Editing a minibinder against a DUF305 protein

The target is a DUF305 domain-containing protein from Comamonadaceae: MSTPTCTASNAAYAQANAKMHQDMAVPLTGDADVDFLAGMIPHHQGAVDMAEVVLKYGKDPKVKKLAQDIVAAQKKEIAIMQAWLAEKKASK

The starting binder has 85 residues: SDDDRATLRELLRTYKRVKGRMSDEDERELLENMMDVFKVAAKKADAEDRPFLKRQLRQLKDALPPGDPGAEAYRQAEEVLRALD

Co-folded model of the target and the binder:
């Protein structure tokens, strides 16, 4: 497997992407509401992780501002999805 | 904002229904993310938002379990309450 000449940001993006794909690889239950929540949480976490990479290593203030907005919005959605998923599990 | 207030209301309502019915790790992660939402809302709070945020944070503190997994969220909620004063 080739290893590119890595900057620290290359390694961080690769790690965020790998974690997202691993965490999204869960069996579907057949309950579309549960499956949406369980898959979208790690998908959103991956977006947050990538946004945090550009906040740490990026230099363009426009891109960093967008990344800040992404982090705020998607953490809000993650919290809601986690709460609803827990509620559905508890009501079984 | 109205969207932030609706989100915080729903988070608190749901947390009260599910607290103690999750693993400690899941509950800690949820509380961590809930506190991140409160912190962002507090930074941009206007005069209308401040009393709402204070009420929600006090309700959260009252709902938290003693000790872990609620201890860090309790500490953070007090910190945000002081910042809103």
């Amino acid at each position: 497997m080739s290893t590119p000449t890595c900057t620290a940001s290359n390694a961080a993006y690769a790690q965020a992407n790998a974690k997202m794909h691993q965490d999204m690889a869960v069996p579907l239950t057949g309950d579309a509401d549960v499956d949406f929540l369980a898959g979208m949480i790690p998908h959103h976490q991956g977006a947050v992780d990538m946004a945090e990479v550009v906040l740490k290593y990026g230099k363009d203030p426009k891109v960093k501002k967008l990344a800040q907005d992404i982090v705020a919005a998607q953490k809000k959605e993650i919290a809601i999805m986690q709460a609803w998923l827990a509620e559905k599990k508890a009501s079984k | 904002s109205d969207d932030d207030r609706a989100t915080l209301r729903e988070l608190l309502r749901t947390y009260k229904r599910v607290k103690g019915r999750m693993s400690d790790e899941d509950e800690r992660e949820l509380l961590e993310n809930m506190m991140d939402v409160f912190k962002v809302a507090a930074k941009k709070a206007d005069a209308e938002d401040r009393p709402f945020l204070k009420r929600q944070l006090r309700q959260l503190k009252d709902a938290l379990p003693p000790g872990d997994p609620g201890a860090e969220a309790y500490r953070q909620a007090e910190e945000v309450l002081r910042a809103l004063d």

The site is a helical stretch of the target, roughly A72 to S91, with alanines and isoleucines set among charged side chains. The binder meets it with helix 1, helix 2 and the loop between them. Every structure and effect on binding here is a computed estimate, and nothing has been measured. Each mutant is compared with the parent sequence, the best design so far, and all edits are to the binder.

The first mutant is E10S/N33Q. In helix 1, E10 rests against target I80 and hydrogen-bonds to W84; in helix 2, N33 touches target A79 and hydrogen-bonds to Q82. What happens to binding strength? It is predicted to decrease. S10 loses touch with the target, while Q33 lies against I78 and A79 without the Q82 bond. Losing both hydrogen bonds probably outweighs a new salt bridge from binder D26 to target K89.

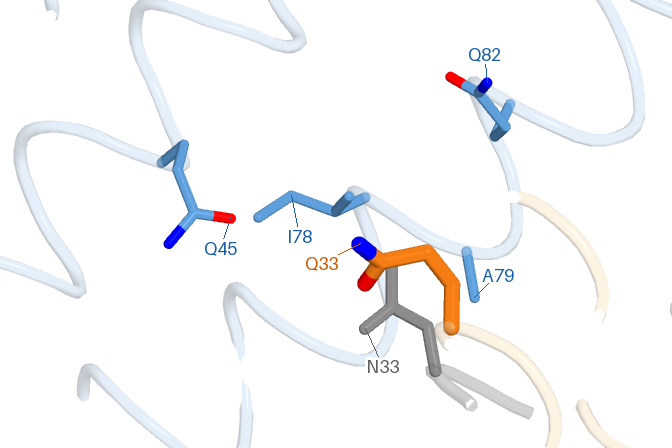
N33Q near target I78, A79 and Q82, with the old side chain gray, the new one orange and target residues blue. Each close-up shows one of several predicted models, with close polar atoms joined by dashes; the discussion ignores those that don't recur across predictions.

In L11T/V80I, the leucine in helix 1 covers target A79 and I80, while binder V80, in helix 4, is off the interface. Is this mutant likely to gain or lose affinity? It is likely to gain, and becomes the parent sequence. T11 keeps both contacts, and binder I80 stays clear of the target. Binder T14 now reaches target W84 and the D26 bridge to K89 appears, though R21 loses a backbone hydrogen bond. A subtle reseating may be responsible, but neither edit can be credited alone.

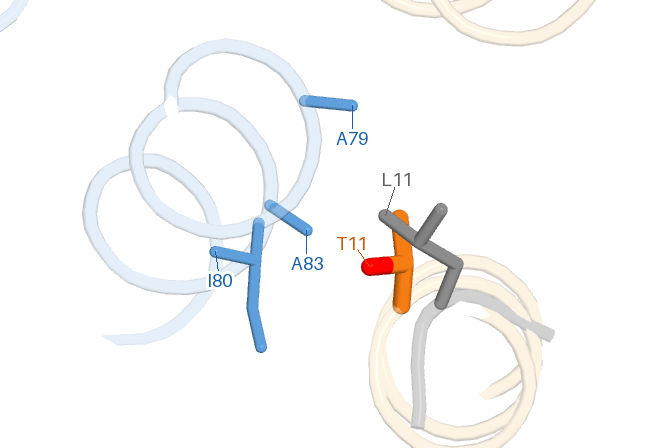
L11T beside target A79, I80 and A83.

M22R/D26Y/V40L changes a loop methionine lying on target A86, the aspartate paired with K89, and a helix 2 valine that grazes A72. Would it hurt the binder's grip? Yes, the predicted grip is far weaker, and the binder cannot be placed reliably. Putting a charge against alanine and removing the lysine's partner are both plausible causes.

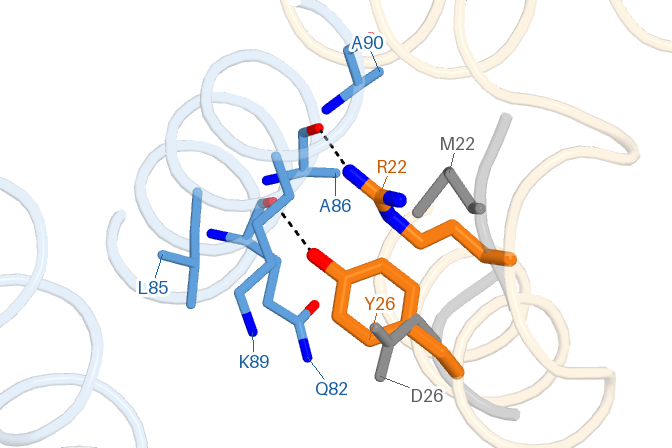
M22R and D26Y near target Q82, A86 and K89.

Binder T7, in helix 1, touches target I80, and loop residue L64 makes no lasting contact. Is T7V/L64M harmful or helpful to predicted binding? Neither, apparently, and the parent sequence stays. V7 still meets I80, and M64 remains uninvolved. Valine is shaped much like threonine, so the hydroxyl seems dispensable.

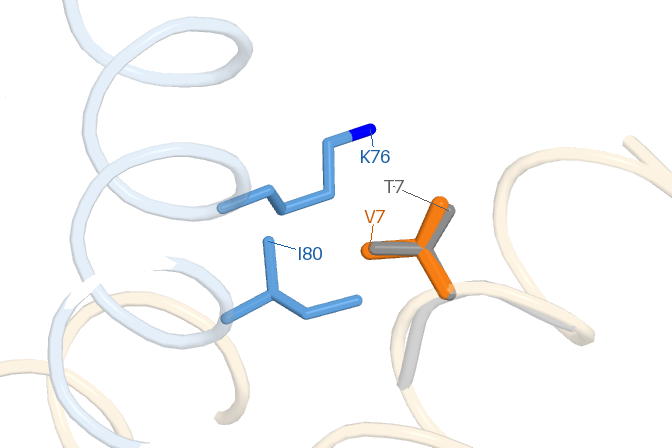
T7V beside target K76 and I80.

At the end of helix 1, V18 sits against target A86 and E87, and nearby loop residue R21 lies over A90. Would V18A/R21E compromise the hold? Yes, probably severely. No dependable bound arrangement emerges. Alanine offers less nonpolar surface, and glutamate may be repelled by target E87.

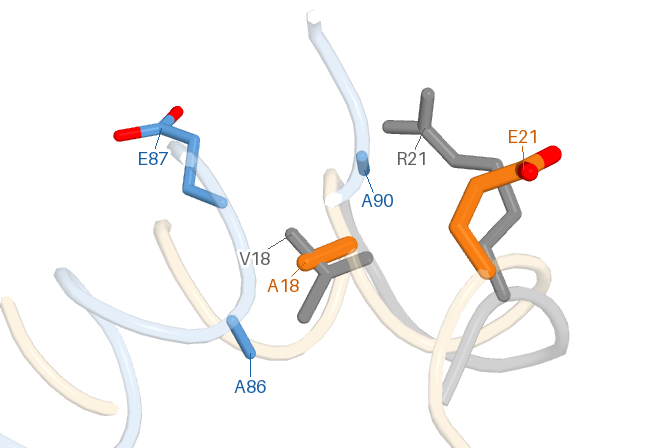
V18A and R21E near target A86, E87 and A90.

E10K/E29D/L30M alters the glutamate bonded to target W84 and two helix 2 residues: E29, which brushes Q82, and L30, which covers A79, Q82 and A83. How does binding strength respond? The prediction falls sharply. K10 disengages and M30 loses A79, although D29 gains a backbone hydrogen bond with Q82. Lysine cannot accept a hydrogen bond from tryptophan, which may explain part of the loss.

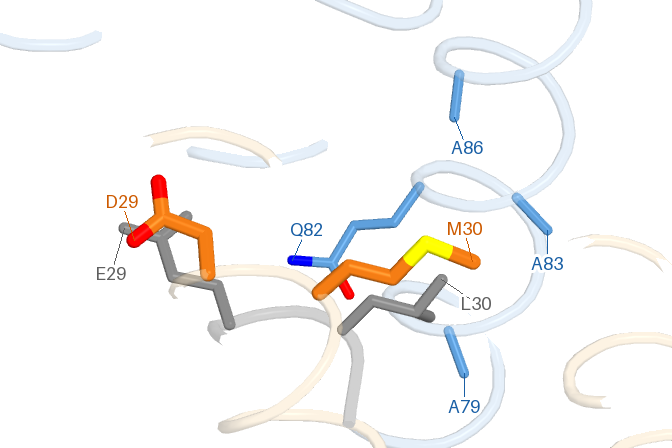
L30M and E29D near target A79, Q82 and A83.

In the current parent sequence, N33 only skims target I78, A79 and Q82, and V40 hardly reaches A72. Should N33S/V40I gain or lose affinity? A gain is expected, and both edits are carried forward. S33 settles against I78 and A79, and I40 against A72 and K75. A smaller residue at 33 may let helix 2 approach while a larger one at 40 fills a gap, though their contributions cannot be separated.

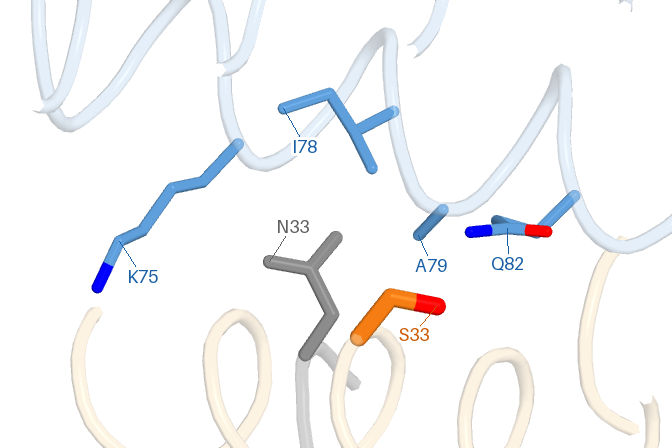
N33S among target K75, I78, A79 and Q82.

V18Y/V37W replaces two valines: V18, now touching target E87 and A90, and V37, in helix 2 against K76. Would this hurt the grip? Yes, it is predicted to weaken it. Y18 keeps its contacts and W37 spreads across K75, K76 and A79, but binder T11 loses target I80 and A83, and R17 loses its salt bridge to E87. The large rings may prop helix 1 away.

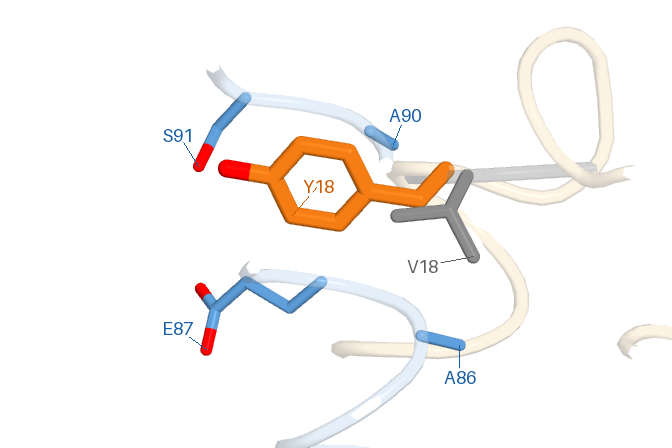
V18Y near target A86, E87, A90 and S91.

Binder T7 now meets target K76 and I80, while D36, in helix 2, forms a salt bridge with K75. Is T7L/D36Y harmful or helpful? Harmful, according to the prediction. L7 touches the same residues, and Y36 lies against V71 and K75 but offers no negative charge. Binder D3 also loses a bridge to target K76, so weaker charge pairing is a reasonable explanation.

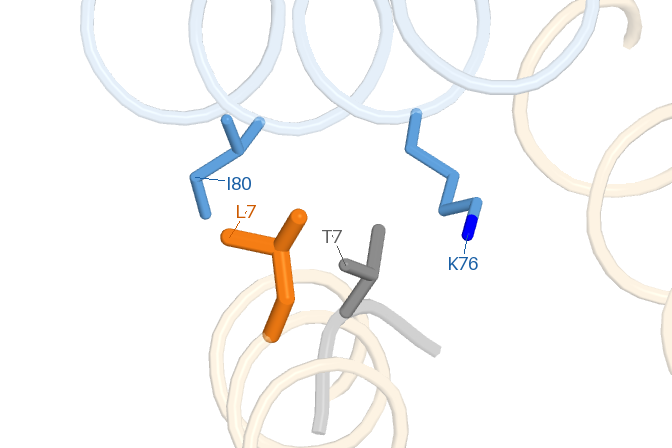
T7L beside target K76 and I80.

L30I/S33W/D36Y runs along helix 2, where L30 touches target Q82 and A83, S33 touches I78 and A79, and D36 pairs with K75. Would the hold be compromised? Yes, it is expected to suffer badly, and the modelled placement becomes uncertain. Tryptophan may not fit where serine did, and the K75 partner is gone again.

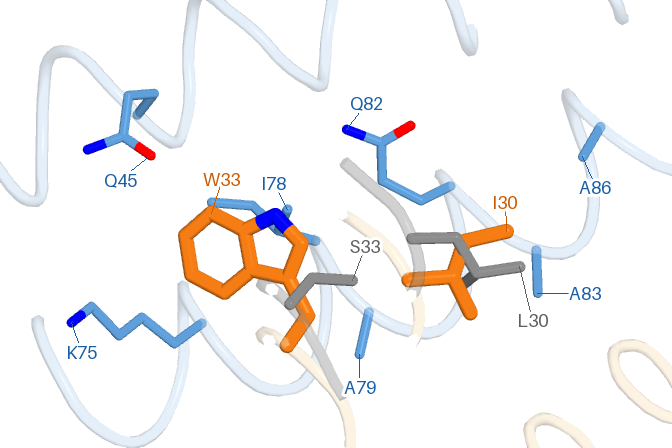
S33W and L30I facing target I78, A79, Q82 and A83.

E10K/I40A changes the glutamate contacting target I80 and W84, along with the isoleucine against A72 and K75. What is the effect on binding strength? Predicted strength decreases. Neither new residue keeps a stable contact, presumably because lysine is a poor partner for W84 and alanine is too short.

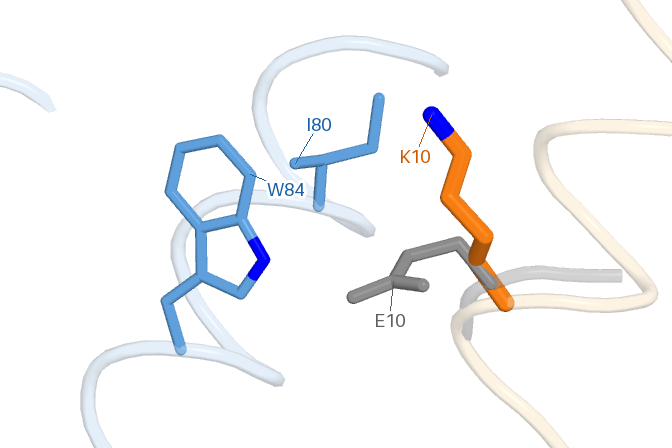
E10K near target I80 and W84.

E10R/R17A involves that same glutamate and the helix 1 arginine paired with target E87. Is affinity likely to rise or fall? It is likely to fall steeply. R10 only brushes I80 and W84, and A17 makes no lasting contact. Helix 1 gives up two polar anchors at once, the probable cause.

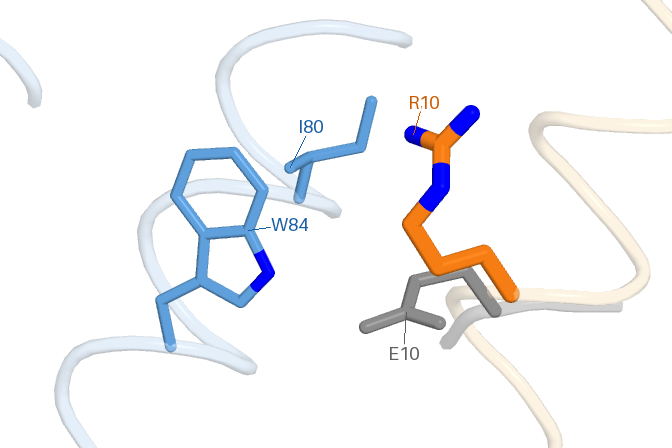
E10R near target I80 and W84.

With E10 bonded to target W84 and D36 paired with K75 in the parent sequence, would E10P/D36G hurt the grip? Yes, the modelled grip weakens greatly. P10 falls out of contact and G36 scarcely meets K75. Beyond removing both acidic groups, proline and glycine may destabilize their helices.

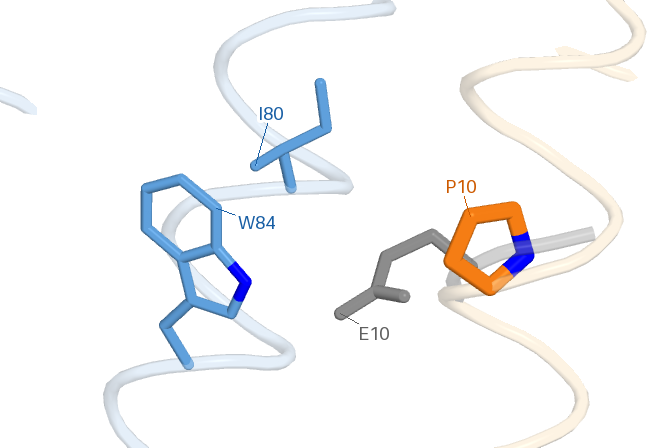
E10P near target I80 and W84.

S33I/V37S changes the serine against target I78 and A79 and the valine against K76. Is it harmful or helpful to modelled binding? Harmful, apparently. I33 extends to K75, and S37 hydrogen-bonds to the K75 backbone instead of covering K76. Binder D3 loses its K76 bridge, while other helix 1 contacts come and go. Crowding at 33 or lost nonpolar cover at 37 could be responsible, but the contacts do not settle it.

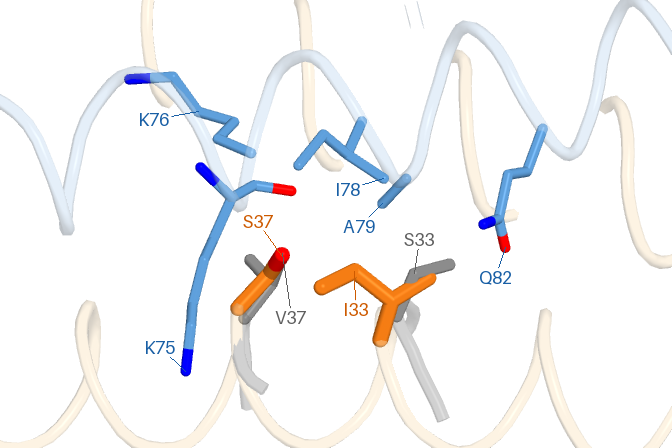
S33I and V37S along target K75, K76, I78, A79 and Q82.

Binder T11 touches target A79, I80 and A83, whereas K44 in a loop and A63 in helix 3 are off the interface. Would T11L/K44P/A63L compromise the hold? Unlikely; it is predicted to tighten, and this becomes the parent sequence. L11 covers A79 and I80, S33 gains a hydrogen bond to target Q82, and I40 reaches K76. P44 and L63 stay clear of the target and might steady the fold. Both directions of the swap at 11 have now accompanied gains, so neither residue is shown to be superior.

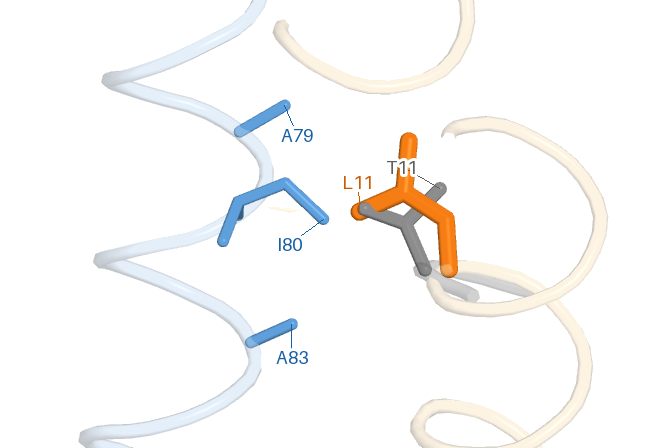
T11L beside target A79, I80 and A83.

In helix 1, D4 forms a salt bridge with target K76, and T14 lies against A83 and E87. What does D4E/T14V do to binding strength? The prediction is essentially unchanged, so the parent sequence stays. E4 keeps the bridge and leans on K76, which I40 no longer touches, and V14 keeps both contacts. Preserving charge at 4 and shape at 14 seems sufficient.

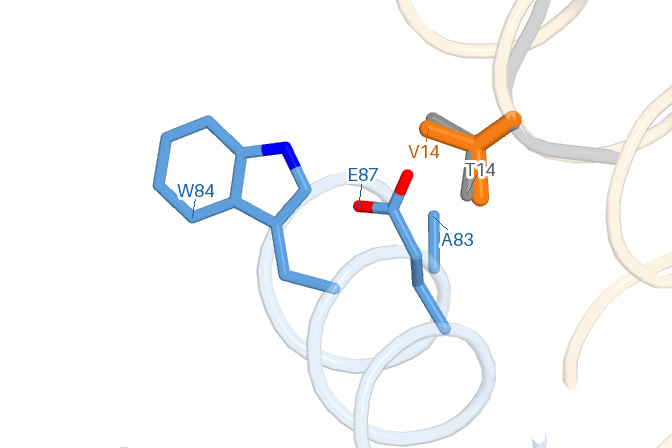
T14V beside target A83, W84 and E87.

The best design overall carries N33S/V40I/K44P/A63L/V80I, with position 11 back at leucine. It is predicted to bind far better than the start, with a confidently modelled interface: SDDDRATLRELLRTYKRVKGRMSDEDERELLESMMDVFKIAAKPADAEDRPFLKRQLRQLKDLLPPGDPGAEAYRQAEEILRALD

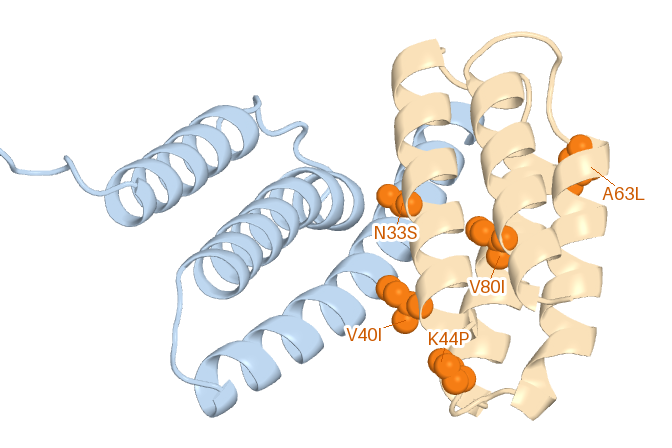
The final complex, with the target pale blue, the binder pale orange and side chains that differ from the start as orange spheres.

For this target, the predictions favor a snug, largely nonpolar center edged with matching charges. On binder helix 1, that means threonine or valine at 7 and 14 and leucine or threonine at 11, covering target A79, I80 and A83. V18, M22 and R21 cover the end around target A86 and A90. On helix 2, they favor L30 over target Q82 and A83, a small serine at 33, valine at 37 against K76, and isoleucine at 40 reaching A72.

The favored polar partners are binder E10 for target W84, R17 for E87, and acidic residues at 4, 26 and 36 for K76, K89 and K75. Every mutant that replaces E10 or D36 is predicted to be worse. The predictions also discourage bulky rings at 18, 33 and 37, shrinking 18 or 40 to alanine, and proline or glycine within the contact helices. Since edits always come in groups, these preferences are inferences, best supported where the same pattern recurs.